The target is a pentapeptide repeat-containing protein from Cyanobacteriota.

Target sequence: MNTKELLSRYMAGQRDFSNLNLMAVNLRNMNLPGINLSGANLTKANLTRTNLTRANLKGAILSGANLTETSFTRANLTNANLSGTNLEMANLSQASLSGATLPDGIDPGQRSKLVQSH

Starting binder, a nanobody numbered sequentially along its chain: QVQLVETGGGLVQPGGSLRLSCTASGFTFGDYVDNWVRQAPGKGLEWLSGISVPDGTAYYADSVKGRFTISRDNAKNTLYLQMNSLQPDDTAVYFCARFDLERILHPLQYWGQGTQVTVSS

Backbone model:
Amino acid sequence: MNTKELLSRYMAGQRDFSNLNLMAVNLRNMNLPGINLSGANLTKANLTRTNLTRANLKGAILSGANLTETSFTRANLTNANLSGTNLEMANLSQASLSGATLPDGIDPGQRSKLVQSH
Amino acid sequence: QVQLVETGGGLVQPGGSLRLSCTASGFTFGDYVDNWVRQAPGKGLEWLSGISVPDGTAYYADSVKGRFTISRDNAKNTLYLQMNSLQPDDTAVYFCARFDLERILHPLQYWGQGTQVTVSS
């Protein structure tokens, strides 16, 4: 599924995009609150400035994704794979990170610093 | 003064076929995605199919893949949906919609008024 199809479905009211192969998808600058991306493959996706407020990303594979200015406010990232990401550049306010694989050099204490950088 | 007008709805028996049309007028030349979306009684919107304008790349929801075909006549600026093997669950109001996706921060969407499709024996 490419960017045009995904955004067209979302604008038409679809929210369930779970378990899809979205590897390297370009979602930069997109407004996708409440989207269900649980279990999706987002390896190396461009999520720069993407609004994923309240998104369901449980078990999603985000390995190597670009998270510059991504909003994960109130998102569910439980068991997500965030290895190789720039997670420190994202907004994680009220996000759930239980069981997530974090990028090297980020520990649970640094999550609070990321939230406070705004 | 942009406008989308759907035609071709009606009553059809199970297993039957219909072709919906959507004529666009007043739009500037540009890149769009034209879509068919339906709303069954008491339900939310369901995206069915889209086609990139002008390049003609088509997309389908799994629920209609193999039964429905989206197409365009670019000269007439008309979008089509060929619907085959219709079942009672296909009963809905069918909308055409045009989305301007190149302005992602300020996406524009345009909707027709819809046409009723009823599949009943």
């Amino acid at each position: 599924m490419n960017t045009k199809e995904l955004l067209s479905r979302y604008m038409a009211g679809q929210r369930d995009f779970s378990n899809l192969n979205l590897m390297a998808v370009n979602l930069r600058n997109m407004n996708l609150p409440g989207i269900n991306l649980s279990g999706a493959n987002l390896t190396k996706a461009n999520l720069t400035r993407t609004n994923l407020t309240r998104a369901n990303l449980k078990g999603a594979i985000l390995s190597g994704a670009n998270l510059t200015e991504t909003s994960f406010t109130r998102a569910n990232l439980t068991n997500a794979n965030l290895s190789g990401t720039n997670l420190e550049m994202a907004n994680l306010s009220q996000a759930s990170l239980s069981g997530a694989t974090l990028p090297d050099g980020i520990d649970p204490g640094q999550r609070s610093k990321l939230v406070q950088s705004h | 003064q942009v406008q989308l007008v759907e035609t071709g709805g009606g009553l059809v028996q199970p297993g039957g076929s219909l072709r919906l049309s959507c004529t666009a007028s007043g739009f500037t030349f540009g890149d769009y995605v034209d879509n068919w979306v339906r709303q069954a009684p008491g339900k939310g919107l369901e995206w069915l199919s889209g086609i990139s304008v002008p390049d003609g790349t088509a997309y389908y929801a799994d629920s209609v893949k193999g039964r429905f075909t989206i197409s365009r006549d670019n000269a007439k600026n008309t979008l089509y949906l060929q619907m085959n093997s219709l079942q009672p669950d296909d009963t809905a109001v069918y909308f055409c919609a045009r989305f301007d996706l190149e302005r992602i921060l300020h996406p524009l969407q345009y909707w027709g008024q819809g046409t009723q499709v009823t599949v009943s024996s």

Every structure and effect described here comes from a computed prediction of the interface, not from measurement.

Q: What does L101→H do to the starting design? This leucine, in the binder's CDR3 loop, rests against K4 and L7 on a target helix.

A: Predicted affinity is lower, so the starting sequence remains the working design. The variant cannot be placed reliably on the target, leaving its contacts unknown. A polar ring is probably a poorer partner than leucine for target L7 and the hydrocarbon stem of target K4.

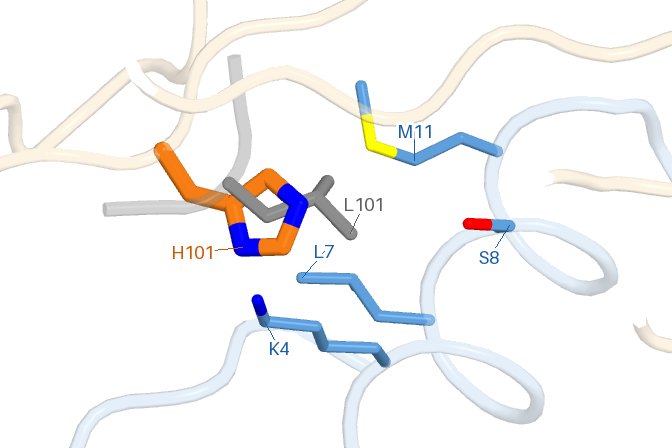
L101→H laid onto the earlier pose, with the old side chain in gray, the new one in orange and target K4, L7, S8 and M11 in blue. These views use one predicted model apiece and draw its polar contacts as dashes; only those that persist from model to model count as bonds in the text.

Q: How does F99→I fare? The binder's F99, also in CDR3, lies against target S8 and M11.

A: Predicted affinity is about the same, and the working design keeps F99. Isoleucine holds on to target M11 but not S8, which suggests that a hydrophobic contact with the methionine matters more than an aromatic ring.

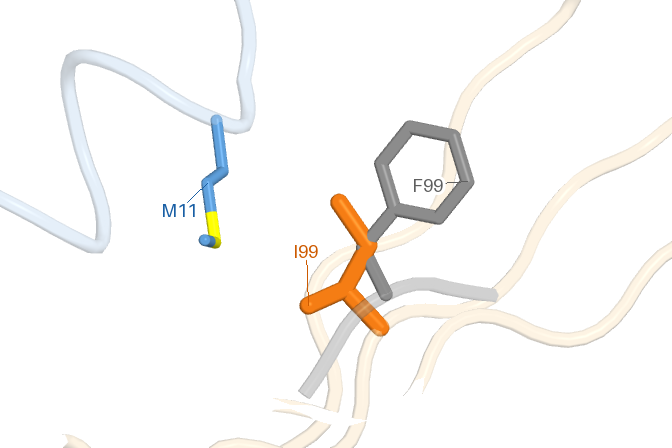
F99→I beside target M11, with the old binder laid onto the new pose.

Q: What if the same phenylalanine, next to target S8 and M11, becomes aspartate through F99→D?

A: This round gives a much lower predicted affinity, and the mutation is dropped. No dependable binding arrangement emerges. Unlike isoleucine, aspartate is charged, and it would probably have to shed water to sit against a methionine that offers little in return.

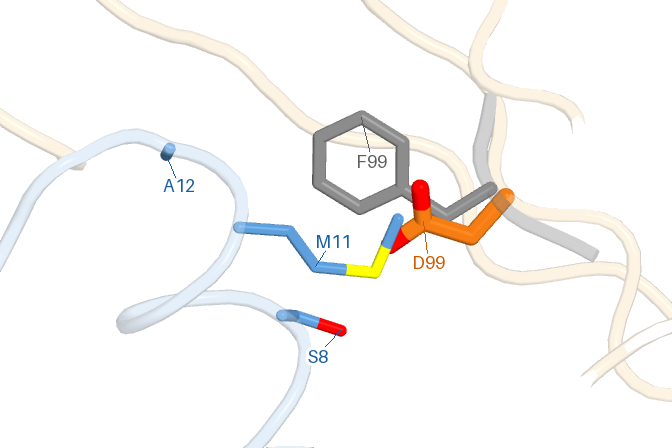
F99→D laid onto the earlier pose, near target S8, M11 and A12.

Q: What comes of N35→M in CDR1, where the binder's asparagine only grazes target S8?

A: The variant has a lower predicted affinity and is set aside. Methionine brushes target M11, and the binder shifts, bringing its Y59 against target G13 and its I104 against target K4. The longer side chain may force a less favorable fit that these added contacts do not repay.

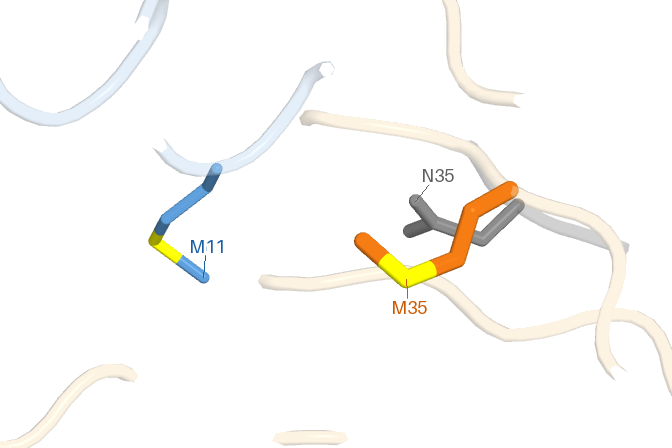
N35→M beside target M11, with the old binder laid onto the new pose.

Q: And N35→Q, which keeps the amide that lightly meets target S8 but extends it by one carbon?

A: Predicted affinity is again lower, so N35 stays. Glutamine makes a hydrogen bond to the backbone of target M11, while binder D31 gains contact with target K4 and binder Y59 with target G13. These gains do not explain the result, though both this mutation and the methionine hint that extra length is unwelcome.

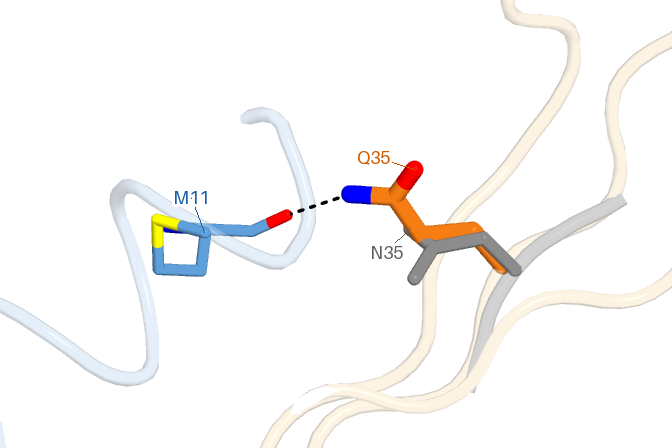
N35→Q and target M11, with the old binder overlaid on the new pose.

Q: What happens with L101→Y, which puts a large aromatic side chain where the binder's leucine meets target K4 and L7?

A: Predicted affinity is far lower, and the leucine is retained. The modelled complex is too uncertain to read contacts from. Tyrosine, like histidine, has a rigid ring and a polar group, and its greater bulk may fit this part of the helix even less well.

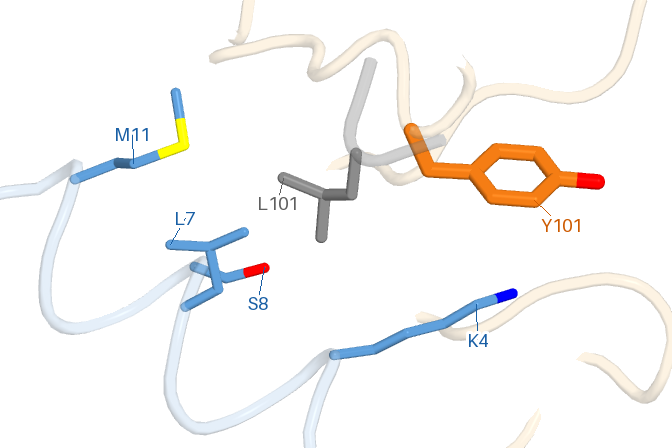
L101→Y laid onto the earlier pose, with target K4, L7, S8 and M11.

Q: How does the design respond to F99→E, which swaps the CDR3 ring lying on target S8 and M11 for a flexible acid?

A: Its predicted affinity is much lower, so F99 remains. The variant has no trustworthy placement. Since both acids do badly where isoleucine is tolerated, the likely problem is negative charge in a hydrophobic contact.

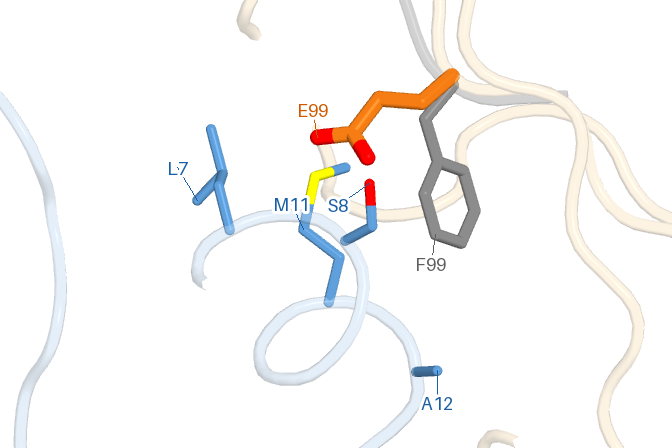
F99→E laid onto the earlier pose, with target L7, S8, M11 and A12.

Q: What about L101→K, placing lysine at the CDR3 position that touches target K4 and L7?

A: The result is a far lower predicted affinity, and the working design is unchanged. How this variant would sit is unclear. Its positive charge may repel target K4 while depriving target L7 of a nonpolar neighbor.

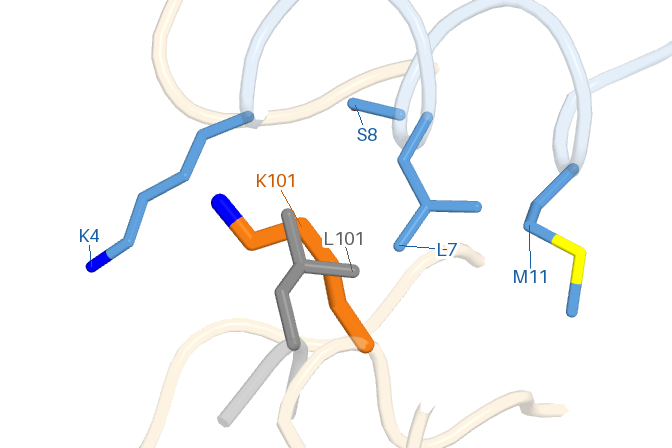
L101→K with target K4, L7, S8 and M11.

Q: What follows from R103→D, a charge reversal at a CDR3 position with no lasting target contact?

A: Predicted affinity is higher, and D103 joins the working design. The aspartate has no consistent partner on the target either, so contacts do not account for the gain. A more negative binder may suit a site bearing target K4, R9 and R28, or the mutation may alter the loop's preferred shape.

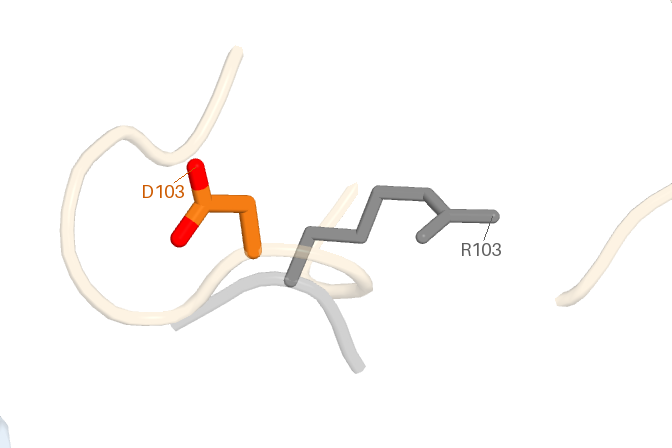
R103→D, with no target residue close enough to be drawn.

Q: What does D55→W do? The binder's D55, in CDR2, makes no regular contact with the target.

A: It leaves predicted affinity much lower and is not kept. Tryptophan finds no stable contact, yet the binder changes position. Direct contacts offer no explanation; the lost negative charge or the effect of a bulky ring on the loop could be responsible.

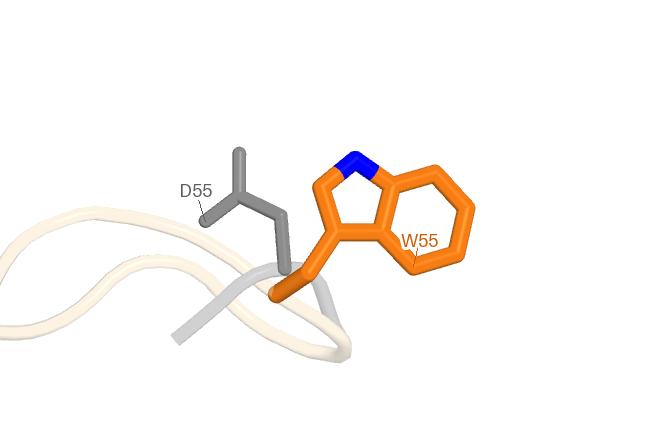
D55→W with the old binder laid onto the new pose and no target residue near enough to show.

Q: How does L105→T turn out, given that this CDR3 leucine leans on N29 in a target loop?

A: There is little change in predicted affinity, and L105 stays. The smaller threonine only skims target N29, so close packing at this spot seems to contribute little.

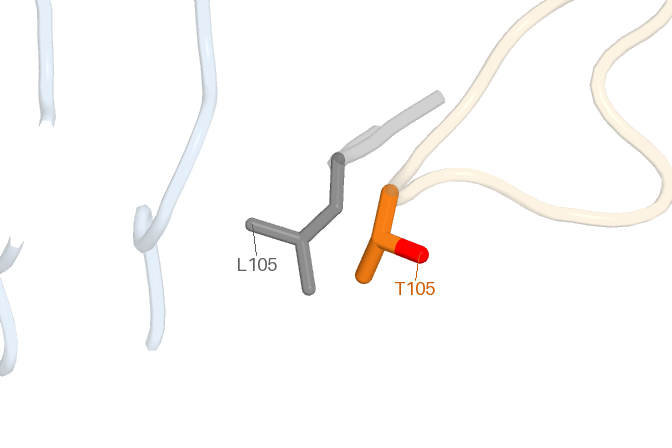
L105→T with the old binder overlaid on the new pose and no target residue within drawing range.

Q: What is the effect of Y59→S? In the working design, this CDR2 tyrosine lies across target N2 and E5.

A: Predicted affinity is far lower, so the tyrosine is kept. The prediction settles on no reliable arrangement. Serine offers a hydroxyl but lacks the ring's reach and broad surface, which probably help seat the binder at the start of the target helix.

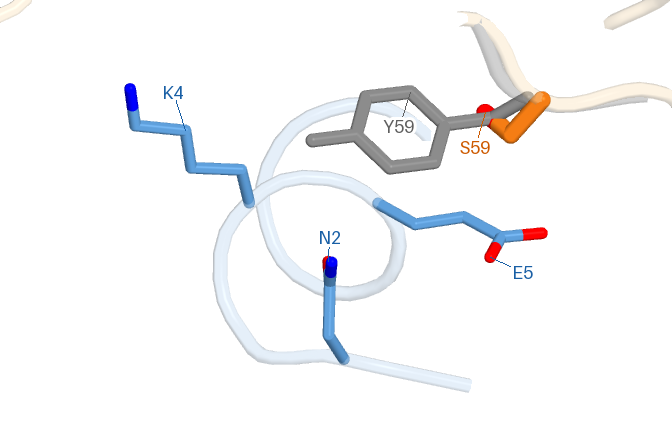
Y59→S laid onto the earlier pose, near target N2, K4 and E5.

Q: Where does P54→E lead, replacing a CDR2 proline that has no persistent contact with the target?

A: It leads to higher predicted affinity, and E54 is carried forward alongside D103. The glutamate just reaches target K4. Opposite charges attract even without tight contact, which may explain the gain, although removing proline could also let the loop adjust.

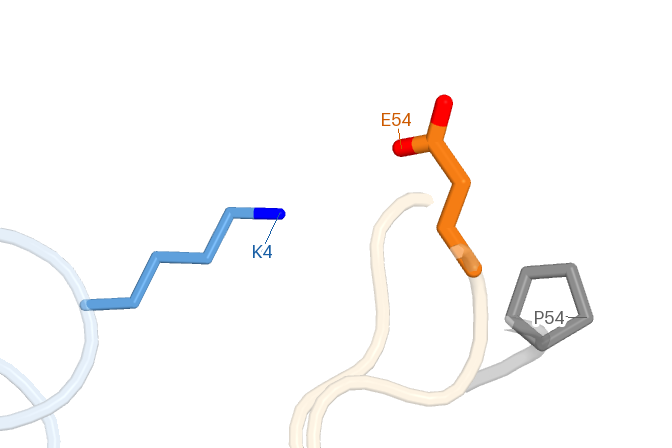
P54→E beside target K4.

Q: What happens when N35→H puts a ring in place of the CDR1 asparagine that brushes target S8?

A: Predicted affinity is much lower, and the mutation is discarded. Histidine forms a hydrogen bond with target S8 and presses against target S8, R9 and A12. The binder shifts: its V33 moves from target K4 to S8, its V37 meets target A12, its W47 meets target Q14, and its Y59 loses both packing and a hydrogen bond with target N2. As with methionine and glutamine, a larger residue seems to gain local contacts at the expense of the overall fit.

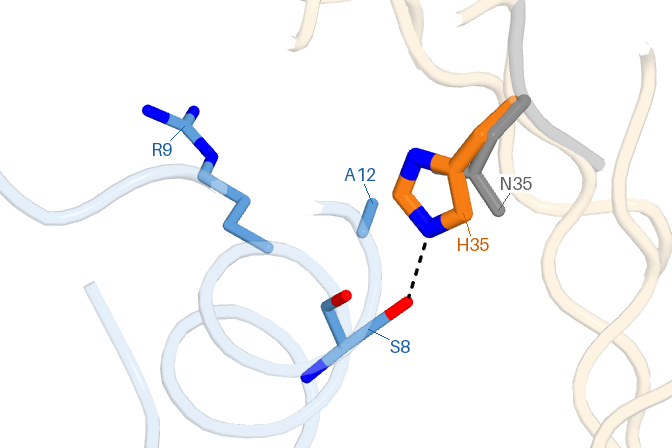
N35→H with target S8, R9 and A12, the old binder laid onto the new pose.

Q: How does I104→L compare? The binder's I104, in CDR3, nestles against target L7, N29 and M30.

A: Predicted affinity is essentially level, and the working design keeps isoleucine. Leucine retains only the contact with target M30, suggesting that a hydrophobic side chain beside that methionine matters more than its exact branching.

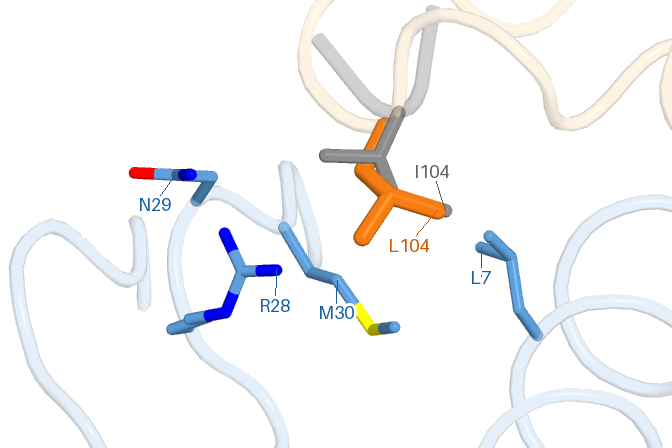
I104→L with target L7, R28, N29 and M30.

Q: What does S52→D bring to CDR2, where the serine makes only glancing contact with target K4?

A: It brings higher predicted affinity, so D52 enters the working design. Aspartate lies against target K4 and forms a salt bridge with it, while binder L101 loses its contact with that lysine. The charge pair apparently outweighs the lost packing.

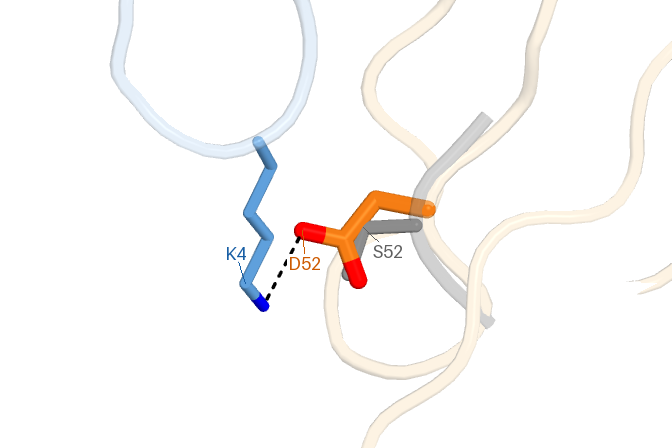
S52→D beside target K4.

Q: And V33→E, which puts an acid in place of the CDR1 valine resting on target K4?

A: Predicted affinity is far lower, and V33 stays. Glutamate leaves target K4 and merely grazes target S8. Binder D31 and D52 both lose their salt bridges to the lysine, and D52 its packing too, although binder V37 gains contact with target A12 and binder L101 with target K4. Valine probably holds the lysine's stem where the surrounding acids can reach its charged tip.

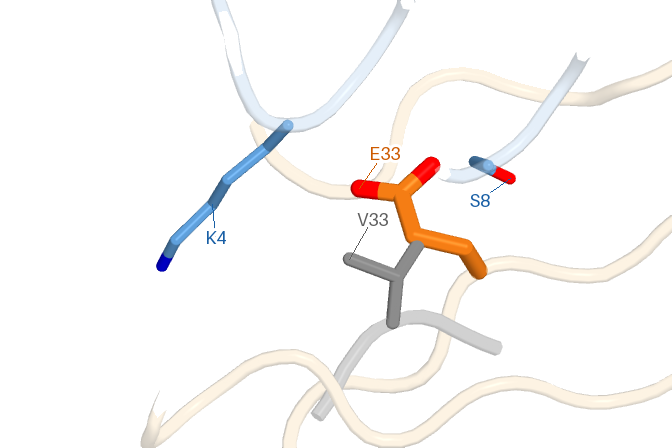
V33→E with target K4 and S8.

Q: What results from Y59→H? The binder's tyrosine now sits against target N2 and E5, with a hydrogen bond to the asparagine.

A: The variant's predicted affinity is much lower, so Y59 is retained. Histidine touches target E5 and hydrogen-bonds to it, but no longer reaches target N2. Binder Y60 loses its backbone hydrogen bond to target R9, and binder V33 and D52 lose their packing with target K4, while V33 picks up target S8 and binder L101 meets target K4. Taken with the serine result, this suggests that tyrosine's full length helps keep the interface aligned.

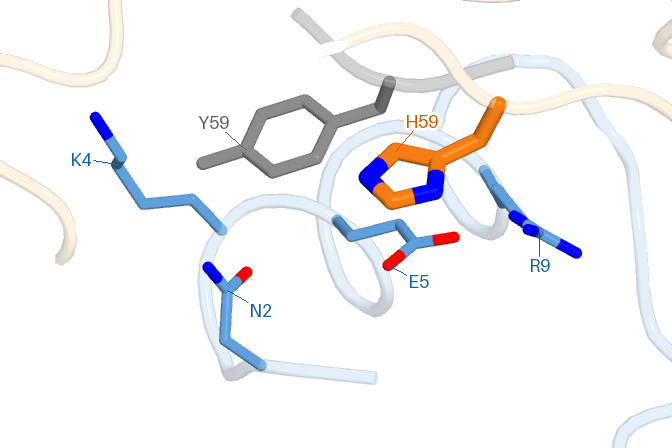
Y59→H with target N2, K4, E5 and R9.

The best design overall carries S52→D + P54→E + R103→D. Its interface is modelled with confidence, and its predicted affinity is much higher than that of the start.

Final sequence: QVQLVETGGGLVQPGGSLRLSCTASGFTFGDYVDNWVRQAPGKGLEWLSGIDVEDGTAYYADSVKGRFTISRDNAKNTLYLQMNSLQPDDTAVYFCARFDLEDILHPLQYWGQGTQVTVSS

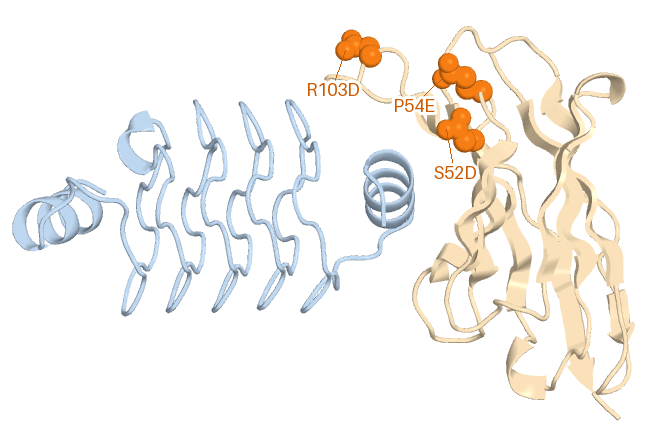
The whole final complex, with the target in pale blue, the binder in pale orange and the side chains changed by S52→D + P54→E + R103→D as orange spheres.

Q: What does this target want from a binder?

A: The predictions favor acids around the tip of target K4 and a small hydrophobic residue along its stem. In the final model, binder D31, D52 and E54 form salt bridges with this lysine while V33 rests against it. Aspartate is also preferred to arginine at binder position 103, without any direct contact.

The target's nonpolar surface favors hydrophobic partners in CDR3. Binder F99 covers target S8, M11 and A12, binder L101 meets target L7, and binder I104 spans target L7 and M30. Isoleucine at 99, leucine at 104 and threonine at 105 are each tolerated. In CDR2, tyrosine is favored at 59, where it reaches target N2 and E5.

Other modelled contacts are untested by mutation: binder W47 with target R9 and A12, the backbone hydrogen bond from binder Y60 to target R9, binder P107 and Q109 with target M11, and binder W111 with target A12.

On the binder, the predictions argue against acids at 33 or 99, histidine, tyrosine or lysine at 101, serine or histidine at 59, tryptophan at 55, and side chains larger than asparagine at 35, even when they add contacts. Negative charge appears to help only where it leaves the hydrophobic contacts largely in place.